User: Here are a target, a DUF1254 domain-containing protein from an Alphaproteobacteria bacterium, and a 67-residue minibinder.

Target: MKDRDPTRQRRCKRLYACLLIVLGCLPASAKSRSGVGDRPVVLGVYKDWSAYSRGDGDRRVCYALSAPKAKEPAGIRRDPAYFLVNDWPGRQSKAEAEVVPGYTYKEGSTVTVQIGTDKFIFFTKNEGRAGGAWVLNPADQEHLLRALRSGITAVVTGTSKRGTNTKDVYGLSGVGEAMNRIHDACGM

Starting design: MSEIEEILSLFPFNFDPEEFEKDYKKFLKLVKKSKLKGKKNFSREEFKYILIYGEDYMKFLMKNNKQ

The predicted pose of the binder on its target:
């Protein structure tokens, strides 16, 4: 009988799944076995923010996503930048804030997210050439979510591997509705 | 393989509260007996983030909270 410890043996290394699902790794990783179910499903568009669902089962993610209204410096080559809020029902992670800068972060650097007078620090992680950033202090998450829902813009600053300091401005109009939609879709 | 990676390989993420608590206590003991410098105590929320984000996050915690 294989009734021992099955939850420990079925767990995959969740550490890698965080970056692969949201940073656009699905289009690249889907190259091998992709089908219609690998594409994101649009749940709704809410002014500056859109809501999506992707995947099924334990790897399902529902996410709200926005692109910056303004990027500084202008005229540099970088991949698209996004601000995301992710629901991961399979790991019971609700409203995970994520920044995709469209470049590789300088090692050990942090990202600052400013919403009105509130300032939040994100840690950085690079997966190959793709950078990602997430809230550094878990105790800040509730405050960050309140700031997202009540704020007008989020100003995101980061530092690239080459030392370029960037400033991206995101509108927050519709983020609350987009978050409510993803919570409803992922049962969170 | 770094010592952080070795430690983390023992702790797949688990949603069962009892298994999470056992893993958390084991993690604290392993870190205290390790050669890692700096931070030796972690909250449960920090441990959950370590399981989610991995070595890169733990390295930030170790650097930013030196003892």
């Amino acid at each position: 009988m294989k009734d021992r410890d099955p939850t420990r043996q079925r767990r995959c290394k969740r550490l890698y799944a965080c970056l692969l699902i949201v940073l656009g790794c699905l289009p690249a990783s889907a190259k091998s076995r992709s089908g219609v179910g690998d594409r994101p499903v649009v749940l709704g568009v809410y002014k500056d923010w859109s809501a999506y669902s992707r995947g099924d089962g334990d790897r399902r993610v529902c996410y709200a996503l926005s692109a910056p209204k303004a990027k500084e410096p202008a005229g540099i080559r970088r991949d698209p930048a996004y601000f995301l809020v992710n629901d991961w029902p399979g790991r019971q992670s609700k409203a995970e804030a994520e920044v995709v800068p469209g470049y590789t972060y300088k090692e050990g650097s942090t990202v600052t997210v400013q919403i009105g007078t509130d300032k939040f620090i994100f840690f950085t992680k690079n997966e190959g050439r793709a950078g990602g950033a997430w809230v550094l202090n878990p105790a800040d998450q509730e405050h960050l979510l309140r700031a997202l829902r009540s704020g007008i813009t989020a100003v995101v600053t980061g530092t690239s591997k080459r030392g370029t300091n960037t400033k991206d401005v995101y509108g927050l109009s519709g983020v609350g509705e987009a978050m409510n939609r993803i919570h409803d879709a992922c049962g969170m | 393989m770094s010592e952080i990676e070795e430690i983390l390989s023992l702790f797949p993420f688990n949603f069962d509260p009892e298994e999470f608590e056992k893993d958390y206590k084991k993690f604290l003991k392993l870190v205290k007996k390790s050669k890692l410098k700096g931070k030796k105590n972690f909250s449960r929320e920090e441990f959950k983030y370590i399981l989610i984000y991995g070595e890169d996050y733990m390295k930030f915690l170790m650097k930013n909270n030196k003892q």

How does the binder sit?

Advisor: Mainly on helices 3 and 4. Its Tyr53, Tyr57 and Phe60 gather around target Phe123, with Tyr53 also touching Trp134 and hydrogen-bonding to Glu96. Binder Glu45 and Tyr49 lean on target Pro138, and a loop carrying Phe13 and Phe15 reaches target Arg91. All structures and outcomes here are computed predictions, not measurements.

User: What happens with F15D and I50V together?

Advisor: Binder Phe15 rests on target Gly90 and Arg91, while Ile50 in helix 3 grazes target Leu15. The mutant is about as likely to bind, by the model, so the starting design remains the parent. Neither new residue holds a steady contact, which suggests the old ones contribute little.

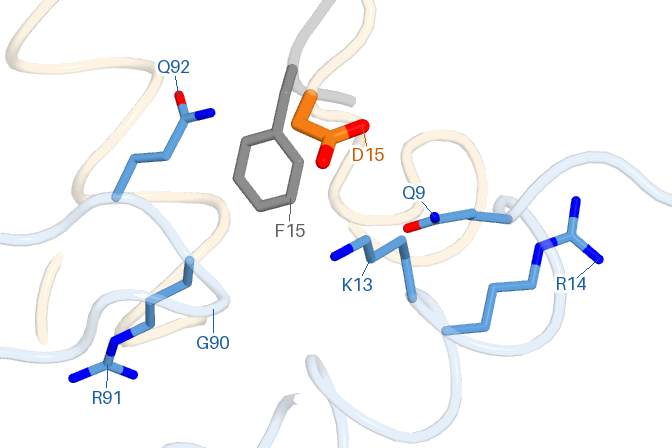
F15D near target Arg14, Gly90 and Arg91, with the old side chain gray, the new one orange and target residues blue. Only one of the repeated predictions is pictured each time, with dashes for its possible hydrogen bonds; the text counts only contacts that most of the models share.

User: And F15L alone?

Advisor: This replaces the same ring on target Gly90 and Arg91. The mutant is expected to be a stronger binder and becomes the parent. Leucine lies against target Arg91 and Gln92 in a shifted pose, and binder Tyr49 loses a hydrogen bond to target Gln141. A smaller, branched side chain may fit the carbon stems of these polar residues better.

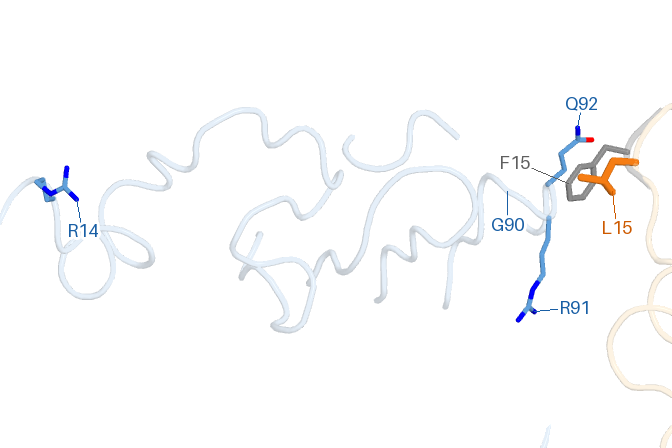
F15L beside target Gly90, Arg91 and Gln92.

User: What about D56Y with Y57K?

Advisor: In helix 4, Asp56 touches target Lys125, while Tyr57 contacts target Phe123 and Leu136 and hydrogen-bonds to the latter's backbone. By the model, this mutant is far less likely to bind. It cannot be placed reliably, so its contacts are unknown. Losing a ring from a hydrophobic patch is a plausible cause, though either mutation could be responsible.

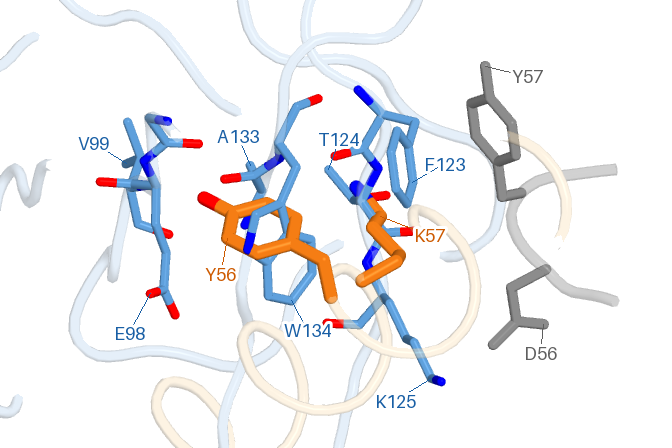
D56Y and Y57K laid onto the parent's pose, near target Phe123, Lys125 and Trp134.

User: What does E45L do?

Advisor: Glu45 in helix 3 sits against target Pro138. A much weaker binder is expected. Leucine still meets that proline and the Tyr49 bond to target Gln141 returns, but binder Asp56 leaves target Lys125. These changes do not readily explain so large a drop.

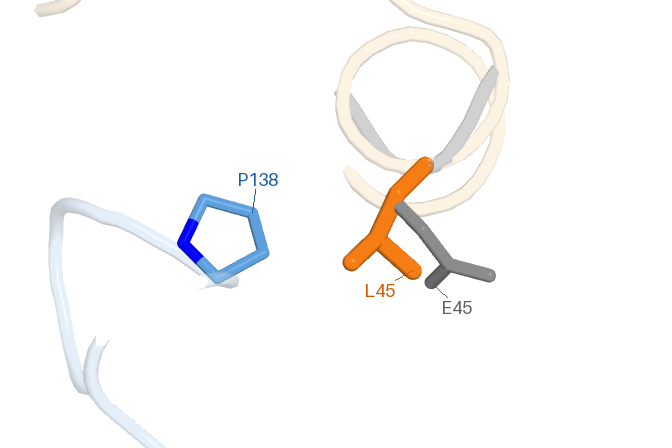
E45L at target Pro138, with the parent laid onto the new pose.

User: How about F13I plus K63F?

Advisor: In the parent, loop residue Phe13 lies on target Arg91, and Lys63 in helix 4 hydrogen-bonds to the backbone of target Gly108. The model makes this mutant less likely to bind. The pose moves, Ile13 only brushes target Lys13, and Phe63, which cannot donate that bond, finds no lasting partner. Either loss could matter.

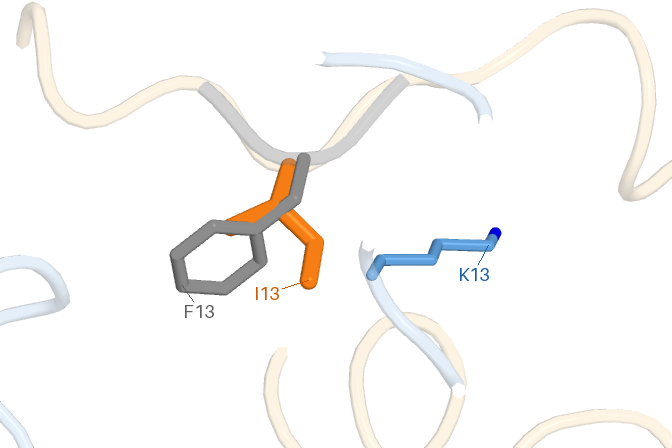
F13I near target Lys13, with the parent laid onto the new pose.

User: And L15E with L61K?

Advisor: Binder Leu15 contacts target Arg91 and Gln92, and Leu61 in helix 4 just reaches target Leu136. The pair is expected to give a far weaker binder. In the altered pose, Glu15 only skims target Gly90 and Arg91, although Lys61 settles on target Leu136 and hydrogen-bonds to Asn137. Lost loop packing or a charge beside a hydrophobic patch may outweigh the new bond.

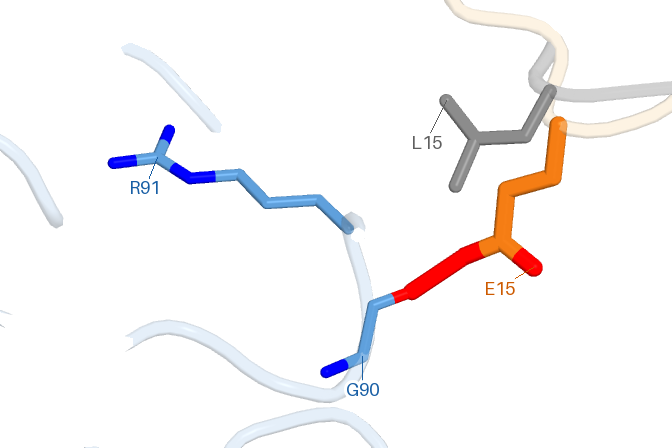
L15E near target Gly90 and Arg91, with the parent laid onto the new pose.

User: What does the charge reversal E46K do?

Advisor: Glu46 in helix 3 also touches target Pro138. Binding becomes less likely, by the model. Lysine keeps that contact, but the binder shifts and its Asp56 comes close to target Glu107. Repulsion between those acids might contribute, though the contacts give no firm explanation.

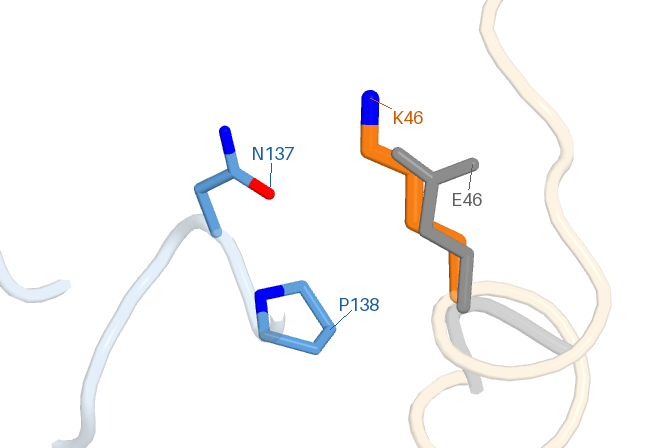
E46K beside target Asn137 and Pro138.

User: What about P12E and D56E?

Advisor: Loop residue Pro12 has no consistent contact, and Asp56 rests on target Lys125. This mutant is expected to bind more strongly, and both mutations join F15L in the parent. With the pose adjusted, Glu12 lightly touches target Arg10 and Arg14, while Glu56 keeps Lys125 despite lying near the like-charged target Glu107. Attraction to the arginines or longer reach at position 56 may help, but the effects are not separated.

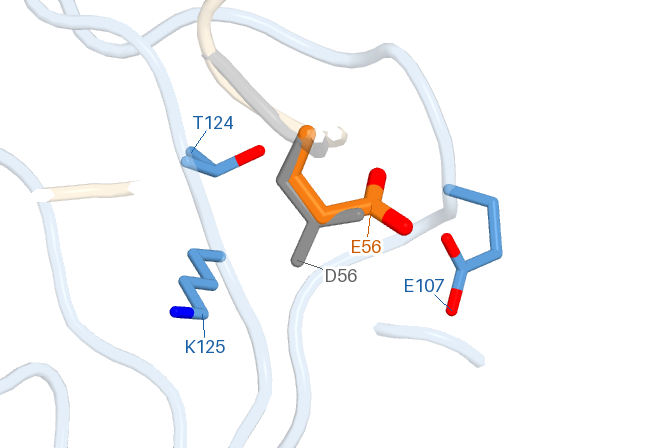
D56E near target Glu107, Thr124 and Lys125, with the previous parent laid onto the new pose.

User: What if E12P restores the proline, alongside K48Y?

Advisor: Binder Glu12 brushes those two arginines, and Lys48 in helix 3 hydrogen-bonds to the backbone of target Gln92. The prediction is a weaker binder. Yet in the new pose Tyr48 bonds to the backbone of target Arg91, Pro12 meets target Arg8, and binder Glu19 and Asp23 form salt bridges with that same Arg8. The contacts do not account for the decline, and added salt bridges evidently guarantee nothing.

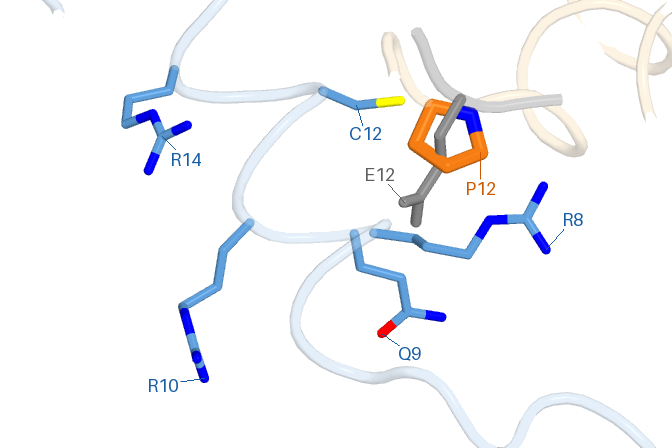
E12P near target Arg8, Arg10 and Arg14.

User: How does L51N fare?

Advisor: Leu51 in helix 3 makes only glancing contact with target Leu15. The mutant is much less likely to bind, by the model, and has no dependable pose. Leucine may support the binder's own fold, a job ill suited to asparagine, which is polar and a poor helix former.

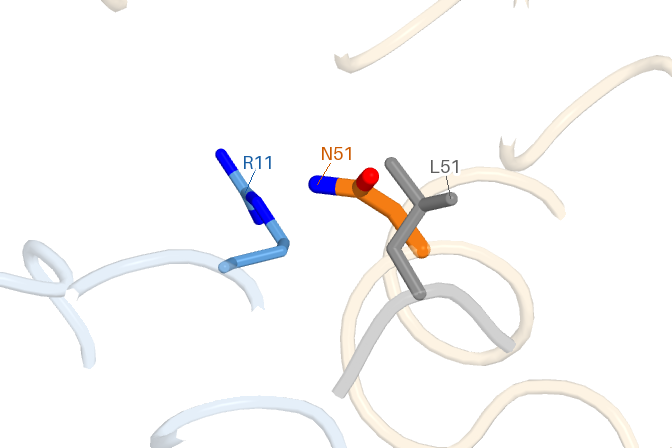
L51N with target Arg11.

User: And F60L?

Advisor: Phe60 in helix 4 spans the target's Gly108, Ser109 and Thr110 loop and its strand residues Phe123 and Thr124. Expected binding is far weaker. Leucine retains only Phe123, and binder Glu56 loses target Lys125. This site seems to need the breadth of a flat ring as well as hydrophobicity.

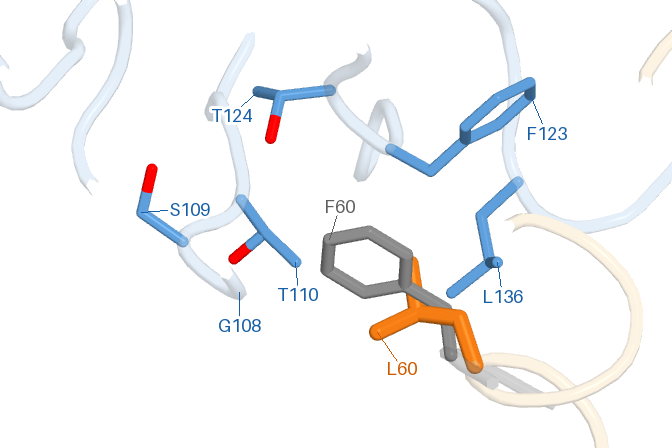
F60L among target Gly108, Ser109, Thr110, Phe123 and Thr124.

User: What about Y57E?

Advisor: Binder Tyr57 lies against target Phe123 and Leu136 and bonds to the Leu136 backbone. The model finds binding far less likely, with no trustworthy placement. Glutamate probably puts a charge where a ring covers nonpolar surface. The earlier mutant containing Y57K fits that reading, although only Y57E isolates the position.

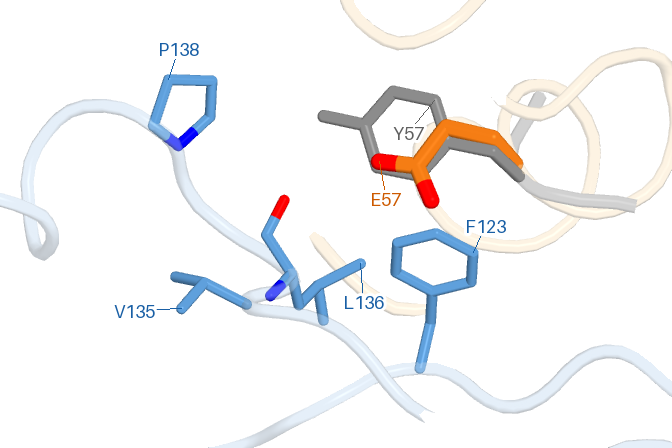
Y57E laid onto the parent's pose, near target Phe123, Val135 and Leu136.

User: What does K63R do?

Advisor: In the current parent, Lys63 only grazes target Gly108. Predicted binding is essentially unchanged, so the parent stays. The pose shifts, but arginine makes the same light contact, suggesting that either positive side chain serves here.

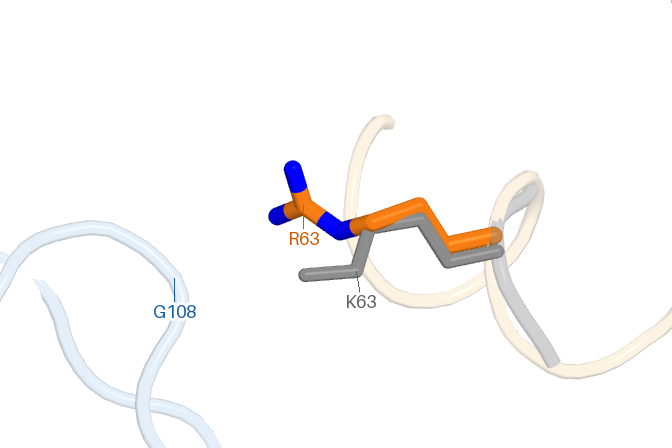
K63R beside target Gly108.

User: And Y49K?

Advisor: Tyr49 in helix 3 leans on target Pro138. The mutant is more likely to bind, by the model, and becomes the parent. Lys49 keeps the proline contact and hydrogen-bonds to the backbone of target Val135, while in the shifted pose binder Lys48 gains a bond to the backbone of target Arg91. Lysine's carbon chain probably preserves the packing while its amine reaches a carbonyl.

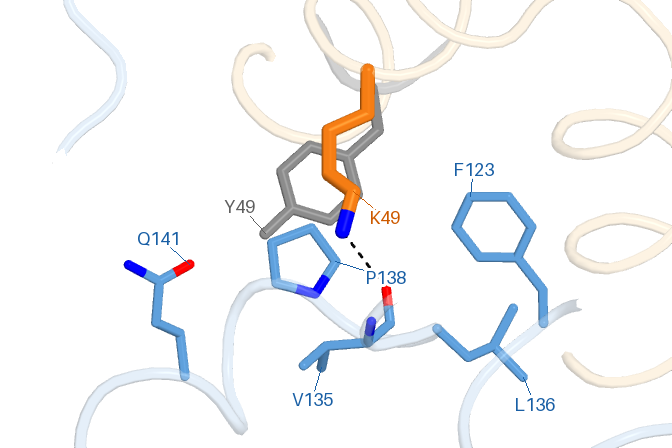
Y49K near target Val135, Pro138 and Gln141.

User: What happens if L15F brings back the phenylalanine?

Advisor: Binder Leu15 sits against target Arg91 and Gln92. The reversion is expected to be a weaker binder. The pose changes and the ring merely skims target Gly90. Binder Glu56 also moves away from target Glu107, but any relief apparently fails to offset the lost packing. This agrees with the earlier F15L result.

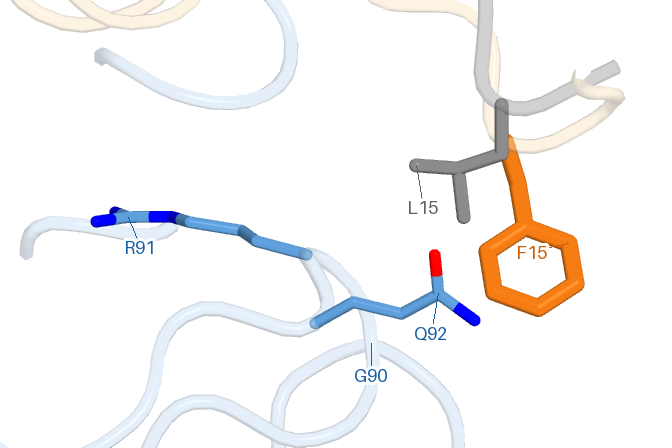
L15F beside target Gly90, Arg91 and Gln92.

User: Which design comes out best overall?

Advisor: The one carrying P12E, F15L, Y49K and D56E. It is expected to be a far stronger binder than the start, and its interface is predicted with confidence.

Final design: MSEIEEILSLFEFNLDPEEFEKDYKKFLKLVKKSKLKGKKNFSREEFKKILIYGEEYMKFLMKNNKQ

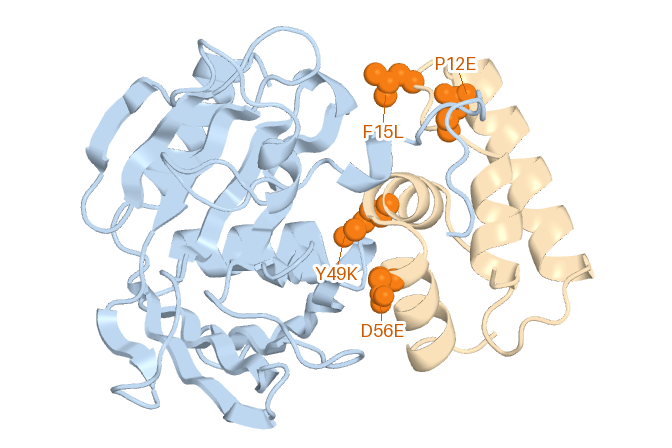
The final complex, with the target pale blue, the binder pale orange and the side chains changed by P12E, F15L, Y49K and D56E as orange spheres.

User: What does this target want from a binder?

Advisor: The predictions favor an aromatic cluster around target Phe123. Binder Tyr57 covers target Leu136 and bonds to its backbone, and Phe60 bridges to the target's Gly108 loop. Binder Tyr53 hydrogen-bonds to target Glu96, Lys125 and Trp134, though no mutant tests it.

Around that cluster, they favor lysines at binder positions 48 and 49 to reach the target backbone, leucine over phenylalanine at 15 against target Arg91 and Gln92, and glutamates at 12 and 56, supported as a pair. They also favor keeping binder Glu45, Glu46 and Leu51, whose modest contacts understate their predicted importance, and possibly Phe13.

They argue against a charge at 57, shrinking the ring at 60 to leucine, and a polar residue like asparagine at 51. The bond from binder Tyr49 to target Gln141 also looks not worth pursuing, since it returns in several mutants expected to bind more weakly.